The target is a BON domain-containing protein from Sulfurovum.

Target sequence: MGMVTGLCLHGCSDNRSVYRSVAKAGSASDIQDKLFTTQALRDMDIKVDTQNGKNILWGTVHTQKQKFLAGSVARSVEGSGIVVNRLVVE

Starting binder sequence: SAEAELKKLKEDLVNNLGDPDAYDIFAFQILLVLKAMKKSGGGSGSVSELIDRIYDYLLEQIDERVDNPAERKRLKKMAKGMREFWKDEIQ

A model of the two together, with the target as the first chain:
Amino acid sequence: MGMVTGLCLHGCSDNRSVYRSVAKAGSASDIQDKLFTTQALRDMDIKVDTQNGKNILWGTVHTQKQKFLAGSVARSVEGSGIVVNRLVVE
Amino acid sequence: SAEAELKKLKEDLVNNLGDPDAYDIFAFQILLVLKAMKKSGGGSGSVSELIDRIYDYLLEQIDERVDNPAERKRLKKMAKGMREFWKDEIQ
């Protein structure tokens, strides 16, 4: 079963017939780009790796707010699939 | 409805206070509902008050459910971060 990126990516939606479970190819790079263009996060050391169909955020941020923001930005990317936020607040 | 979804998410969050991964997901999902409510209601002031009520609810539930003082403090710090995150993002 192919994962459909056209399903509601915000966890809401309409009439979806597929589950959001597998990260789209290239989604890690898309997430990394969006994190870099997010001003509050661009100076943070954040890495994105795809493992077993999930996008994993690694690295450090300065505040809990920034950790939540990074997770939110990643999940807003079309095709991001399951996002696992492993950022450490230092 | 957005109100019903928010109520469910808030309850699910407090049922998962011991899981930081779930906490991250709920912070995001609650934000989406808050943004939808702001868009349909037209006022960031009323959503800001709702955020504060969610925050107060979280503090109360942490005090009620979590016995360990160090874990209680850590969870309240995380709840404060959620409030700040939601407040910044709904503006």
């Amino acid at each position: 079963m192919g994962m459909v990126t056209g399903l509601c990516l915000h966890g809401c939606s309409d009439n979806r017939s597929v589950y959001r479970s597998v990260a789209k190819a290239g989604s890690a790079s898309d997430i990394q780009d969006k994190l870099f263009t997010t001003q509050a996060l661009r100076d943070m050391d954040i890495k994105v790796d795809t493992q077993n169909g999930k996008n994993i955020l690694w690295g450090t941020v300065h505040t809990q707010k920034q950790k939540f923001l990074a997770g939110s930005v990643a999940r807003s990317v079309e095709g991001s699939g399951i996002v696992v936020n492993r950022l450490v607040v230092e | 409805s957005a109100e019903a979804e928010l109520k469910k998410l808030k309850e699910d969050l407090v049922n998962n206070l011991g899981d930081p991964d779930a906490y991250d997901i709920f912070a995001f999902q609650i934000l989406l509902v808050l943004k939808a409510m702001k868009k349909s209601g037209g006022g960031s002031g009323s959503v800001s008050e709702l955020i504060d009520r969610i925050y107060d609810y979280l503090l109360e539930q942490i005090d009620e459910r979590v016995d360990n003082p160090a874990e209680r403090k850590r969870l309240k710090k995380m709840a404060k971060g959620m409030r700040e995150f939601w407040k910044d993002e709904i503006q």

All structures and binding outcomes here are computed predictions, not measurements.

## Step 1: M82P+D88E

In the binder's fourth helix, Met82 rests against the target's Phe68, while Asp88 lies along the target's Lys65 and forms a salt bridge with it. What is the verdict on M82P+D88E?

Prediction: Strongly detrimental. The variant has no reliable bound structure. Proline tends to break helices, making it the likelier culprit, although the pair cannot be separated. The starting design remains the current lead.

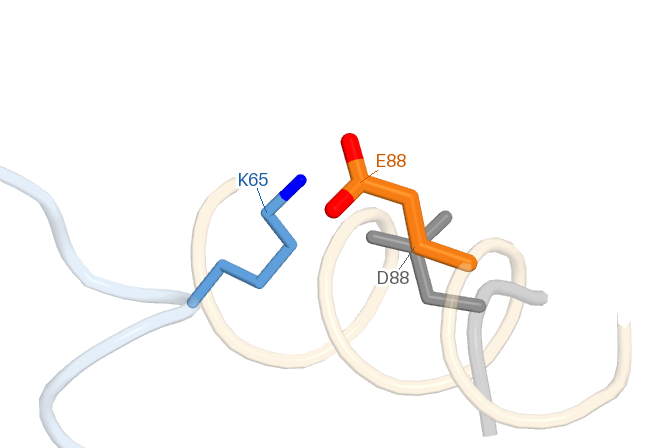
D88E is overlaid on the earlier pose beside target Lys65, with the old side chain gray, the new one orange and target residues blue. In every panel, a dashed line is a polar contact in that particular model; some don't hold up in repeat predictions, and the text doesn't count them.

## Step 2: L32M

The binder's Leu32, in its second helix, makes no consistent contact with the target. Gain, loss or no change from L32M?

Prediction: Essentially no change. Methionine finds no lasting partner either, so this probably just exchanges similar hydrophobic residues outside the interface. Leucine stays.

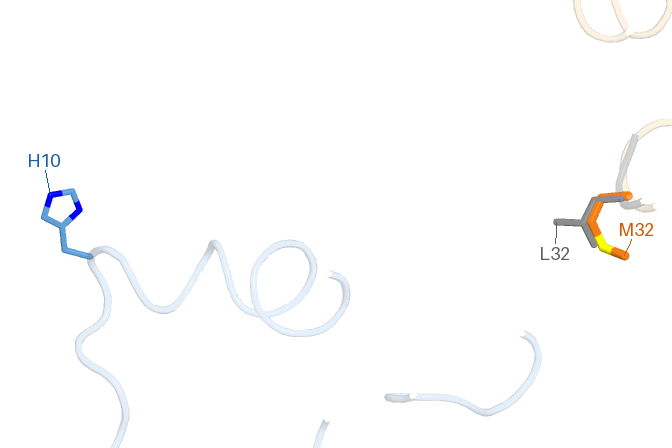
L32M is shown with target His10.

## Step 3: I25F+E89Q

Binder Ile25, in helix 2, only grazes target Arg75, and binder Glu89, in helix 4, only grazes target Leu69. Does I25F+E89Q raise, lower or preserve binding?

Prediction: Lowers it sharply. No convincing complex emerges, and such light contacts do not explain why. The bulkier ring might disturb the binder's own packing, or the lost charge might matter. Neither mutation is kept.

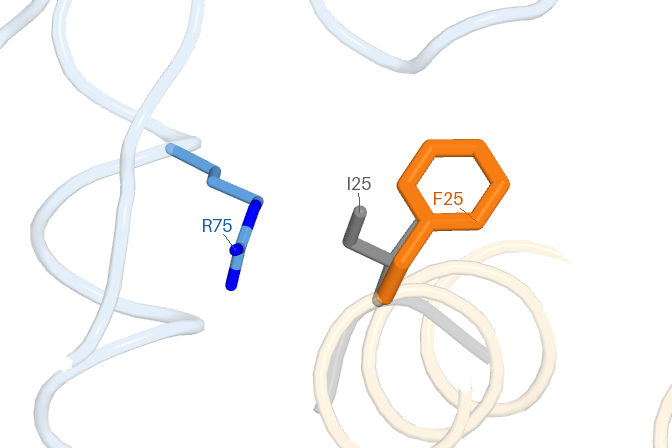
I25F is overlaid on the earlier pose near target Arg75.

## Step 4: I25E+F28V

Binder Phe28, one helical turn beyond the lightly engaged Ile25, sits against the target's Ser72 and Arg75. Is I25E+F28V affinity-enhancing, affinity-reducing or neutral?

Prediction: Strongly affinity-reducing. Glu25 still only brushes Arg75 and forms no salt bridge. Val28 keeps Ser72 but loses Arg75, suggesting that it is too short, though the new charge at 25 may share the blame. The current lead stands.

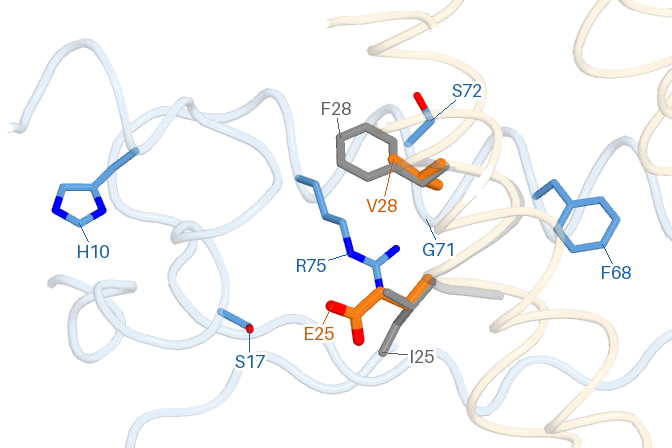
I25E+F28V is shown with target residues including Phe68, Ser72 and Arg75.

## Step 5: F28H

Here the binder's Phe28, which lies against target Ser72 and Arg75, changes alone. What is the verdict on F28H?

Prediction: Beneficial. His28 retains both contacts and adds a hydrogen bond to Ser72. A flat ring with polar nitrogens probably suits this polar patch better than a pure hydrocarbon does. The F28H variant becomes the current lead.

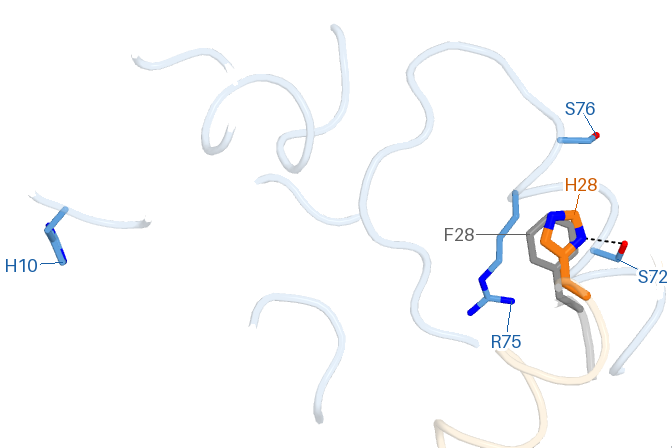
F28H is shown with target His10, Ser72, Arg75 and Ser76.

## Step 6: D88V

The binder's Asp88 both touches the target's Lys65 and pairs with its positive charge. Gain, loss or no change from D88V?

Prediction: Loss. Val88 still rests on the lysine but cannot form a salt bridge. Contact alone apparently does not make up for the missing charge pair, so aspartate stays.

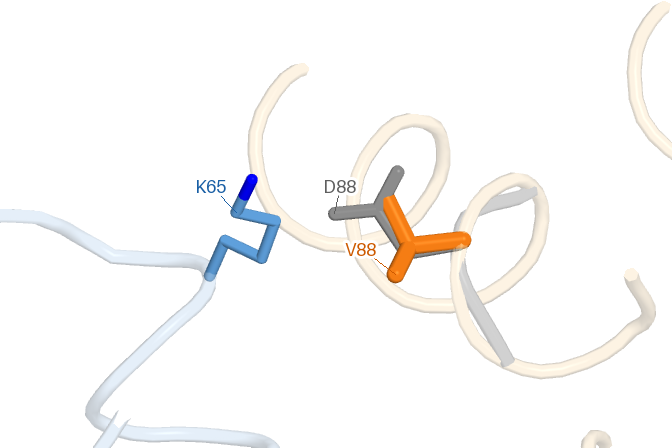
D88V is shown with target Lys65.

## Step 7: E84D

Binder Glu84, a turn before Asp88 in helix 4, leans on target Lys65 without a salt bridge. Consider E84D: does it raise, lower or preserve binding?

Prediction: Roughly preserves it. The binder shifts on the target, and Asp84 still reaches Lys65. Side-chain length seems to matter little here. The current lead keeps glutamate.

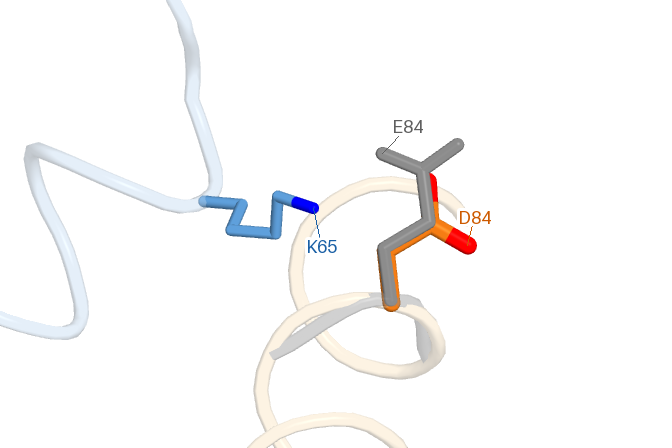
E84D is shown with target Lys65.

## Step 8: M82S

The binder's Met82 lays its long hydrophobic side chain against the ring of target Phe68. Would you classify M82S as affinity-enhancing, affinity-reducing or neutral?

Prediction: Strongly affinity-reducing. The complex can no longer be modelled with confidence. Small, polar serine probably leaves a gap at Phe68, a loss that could also have contributed to the result with proline in step 1. Methionine stays.

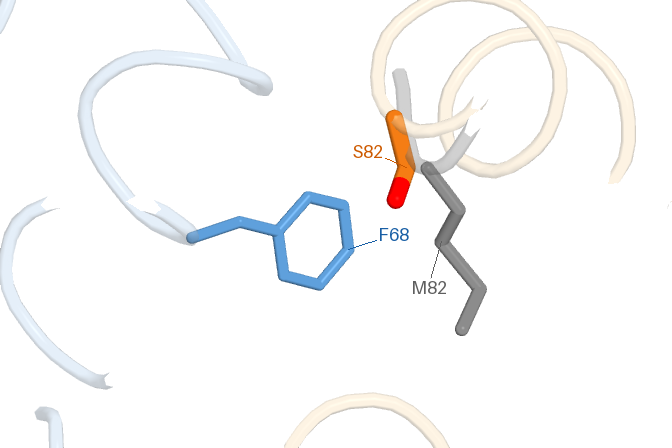
M82S is overlaid on the earlier pose beside target Phe68.

## Step 9: F85Y+D88E

Binder Phe85, in helix 4, spans the target's Lys65, Phe68, Leu69 and Ser72, while binder Asp88 holds its salt bridge to Lys65. What is the verdict on F85Y+D88E?

Prediction: Strongly detrimental. Locally, little looks amiss: Tyr85 touches the first three residues and hydrogen bonds to Ser72, and Glu88 keeps the bridge. But the binder moves, separating its Tyr23 from target Phe68, its Met78 from target Gln64 and its Glu84 from target Lys65. Either enlarged side chain could be responsible, and the new hydrogen bond apparently cannot offset those losses. Both mutations are dropped.

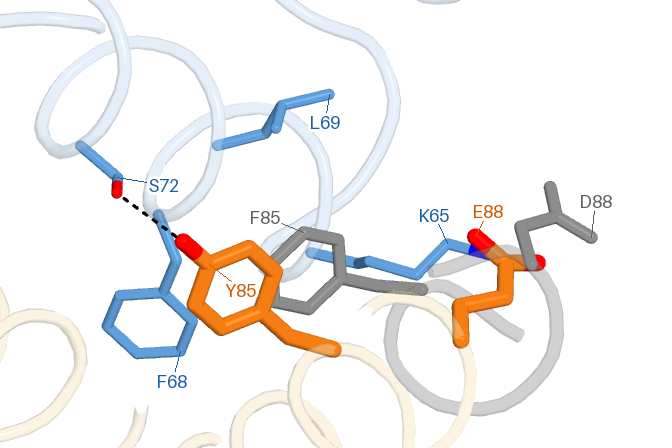
F85Y+D88E is shown with target Lys65, Phe68, Leu69 and Ser72.

## Step 10: E84L

The binder's Glu84 still rests against target Lys65 in the current lead. Gain, loss or no change from E84L?

Prediction: Little or no change. Leu84 only skims the lysine, and in a shifted pose the binder's Lys8 meets target Asp14 and forms a salt bridge. Either position 84 contributes little, as step 7 suggests, or the new pair compensates. The mutation is not carried forward.

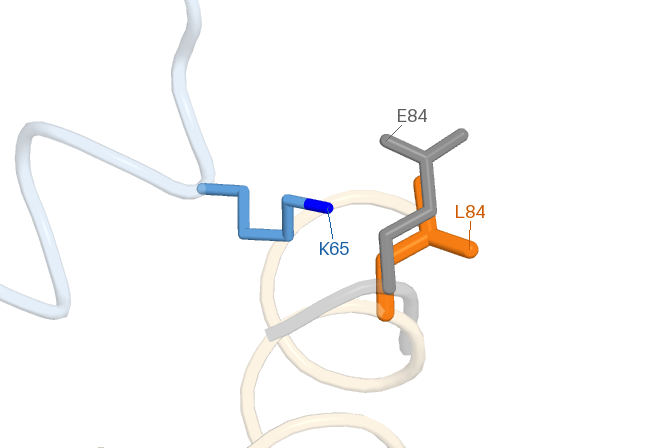
E84L is shown with target Lys65.

## Step 11: D19Y+D88W

Binder Asp19 sits in a loop with no regular target partner, whereas binder Asp88 pairs with target Lys65. Does D19Y+D88W raise, lower or preserve binding?

Prediction: Lowers it greatly. No dependable binding mode is found. Tryptophan removes the charge that seemed useful in step 6 and adds considerable bulk, but the loop mutation may also contribute. The current lead is unchanged.

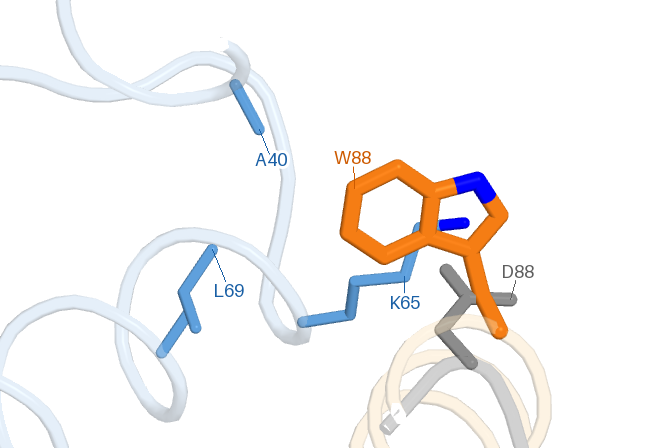
D88W is overlaid on the earlier pose among target Ala40, Lys65 and Leu69.

## Step 12: D19E+M78A

The binder's loop residue Asp19 stays largely clear of the target, while its Met78, in helix 4, contacts target Gln64 and, in the starting design, Phe68. Is D19E+M78A affinity-enhancing, affinity-reducing or neutral?

Prediction: Strongly affinity-reducing. The binder's placement becomes uncertain. Alanine is probably too short to replace methionine's packing. However, step 11 also changed Asp19, so a role in shaping the loop cannot be excluded. Neither mutation is retained.

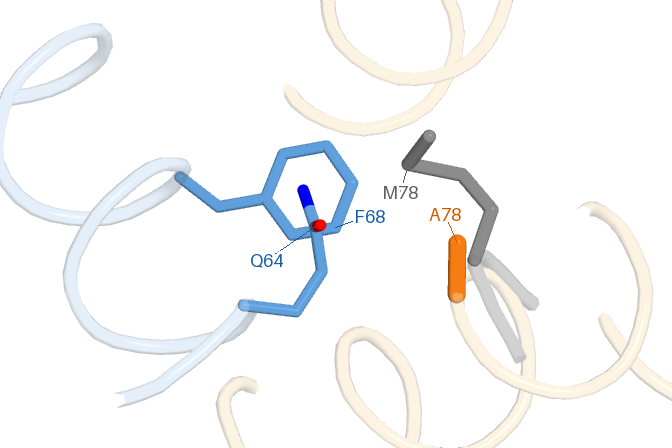
M78A is overlaid on the earlier pose near target Gln64 and Phe68.

## Step 13: D24K

Binder Asp24, in helix 2, forms a salt bridge with target Arg75. It also touches and hydrogen bonds to Asn85 on a target strand. What is the verdict on D24K?

Prediction: Strongly detrimental. No trustworthy complex results. Reversing the charge likely turns attraction to Arg75 into repulsion, with the target's Arg86 also nearby, and disrupts the bond to Asn85. Aspartate stays.

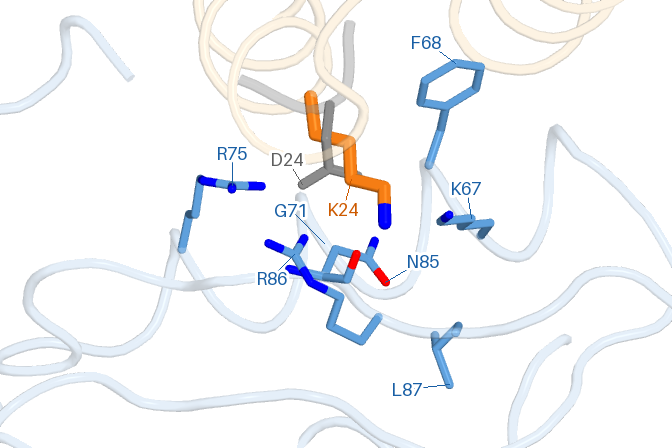
D24K is overlaid on the earlier pose among target residues including Arg75, Asn85 and Arg86.

## Step 14: E89D

In the current lead, binder Glu89 sits against target Leu69, more closely than it did at the start. Gain, loss or no change from E89D?

Prediction: Loss. The pose moves, and Asp89 hardly reaches Leu69. Since the charge is the same, glutamate's extra methylene group probably matters for contact with the leucine. Glutamate is kept.

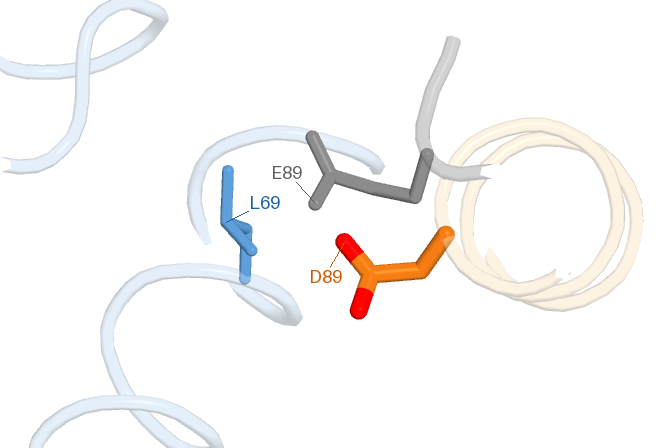
E89D is shown with target Leu69.

## Step 15: F26A+F85M

Binder Phe26, in helix 2, has no persistent target contact, while binder Phe85 covers target Lys65, Phe68, Leu69 and Ser72. Does F26A+F85M raise, lower or preserve binding?

Prediction: Raises it. Ala26 stays off the target, and Met85 keeps Lys65, Phe68 and Leu69 but gives up Ser72. Binder Asp88 loses its packing against Lys65 while retaining the salt bridge. The contacts alone do not explain the gain. Flexible methionine may fit more comfortably, or alanine may let the binder's helices settle differently, so neither earns sole credit. This variant becomes the current lead.

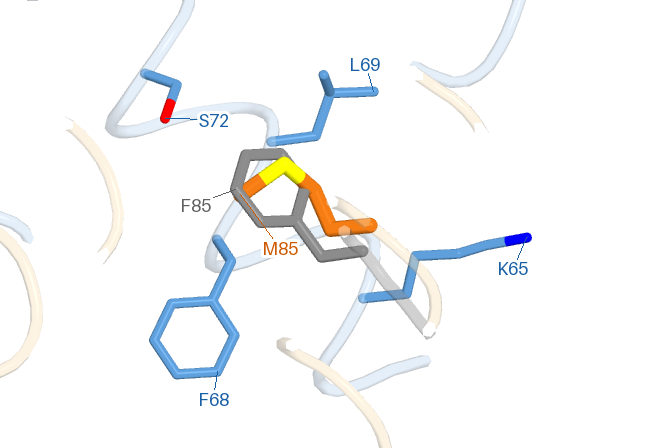
F85M is shown with target Lys65, Phe68, Leu69 and Ser72.

## Step 16: M85I

The binder's Met85 now nestles among target Lys65, Phe68 and Leu69. Would you classify M85I as affinity-enhancing, affinity-reducing or neutral?

Prediction: Strongly affinity-reducing. The variant lacks a credible bound arrangement. Isoleucine is hydrophobic too, but it branches next to the backbone and probably lacks the reach that methionine and phenylalanine share. Methionine stays.

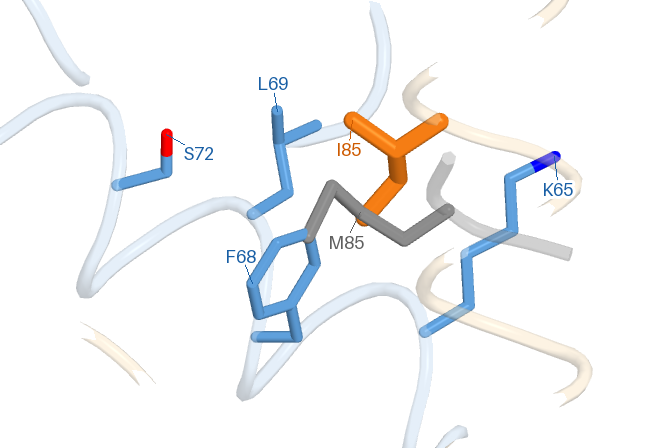
M85I is shown with target Lys65, Phe68, Leu69 and Ser72.

## What this target wants

The best design is the one from step 15, carrying F26A+F28H+F85M. It is predicted to bind far better than the starting design, with a confidently modelled interface.

Final binder sequence: SAEAELKKLKEDLVNNLGDPDAYDIAAHQILLVLKAMKKSGGGSGSVSELIDRIYDYLLEQIDERVDNPAERKRLKKMAKGMREMWKDEIQ

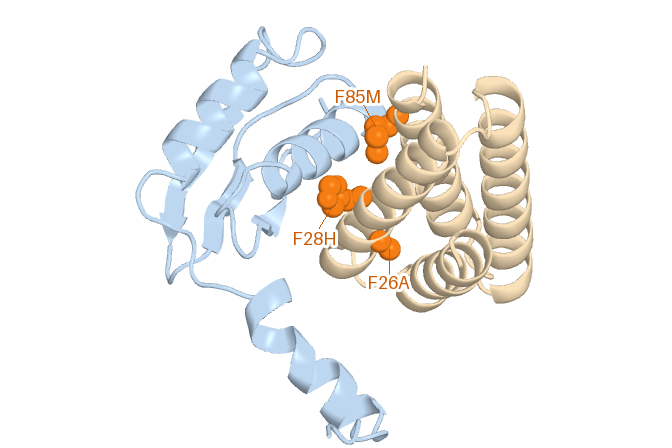
The final complex shows the target in pale blue and the binder in pale orange, with side chains that differ from the start as orange spheres.

The predictions favor a binder that covers the target's Phe68 and Leu69 with hydrophobic packing. Binder Tyr23, Ala27, Met82 and Met85 surround Phe68, with Met78 on neighboring Gln64. Positions 82 and 85 appear to need long nonpolar side chains, as may 78. Phenylalanine is workable at 85, but the best design has methionine there, together with Ala26.

Around this patch, the predictions favor acids facing the target's positive charges: binder Asp24 against Arg75 and Asn85, Asp88 against Lys65, and Asp21, never varied, against Arg86. Binder position 28 does best with histidine, which hydrogen bonds to target Ser72 while touching Arg75, and 89 prefers glutamate to aspartate for reaching Leu69. Positions 32 and 84 tolerate the replacements tried.

The predictions argue against a positive charge at binder position 24, a small polar residue at 82, isoleucine at 85 and removing the acid at 88. Proline at 82, tyrosine at 85, valine at 28, alanine at 78, glutamine at 89, larger residues at 88 and changes at 19 or 25 also warrant caution, though each was tried only alongside another mutation.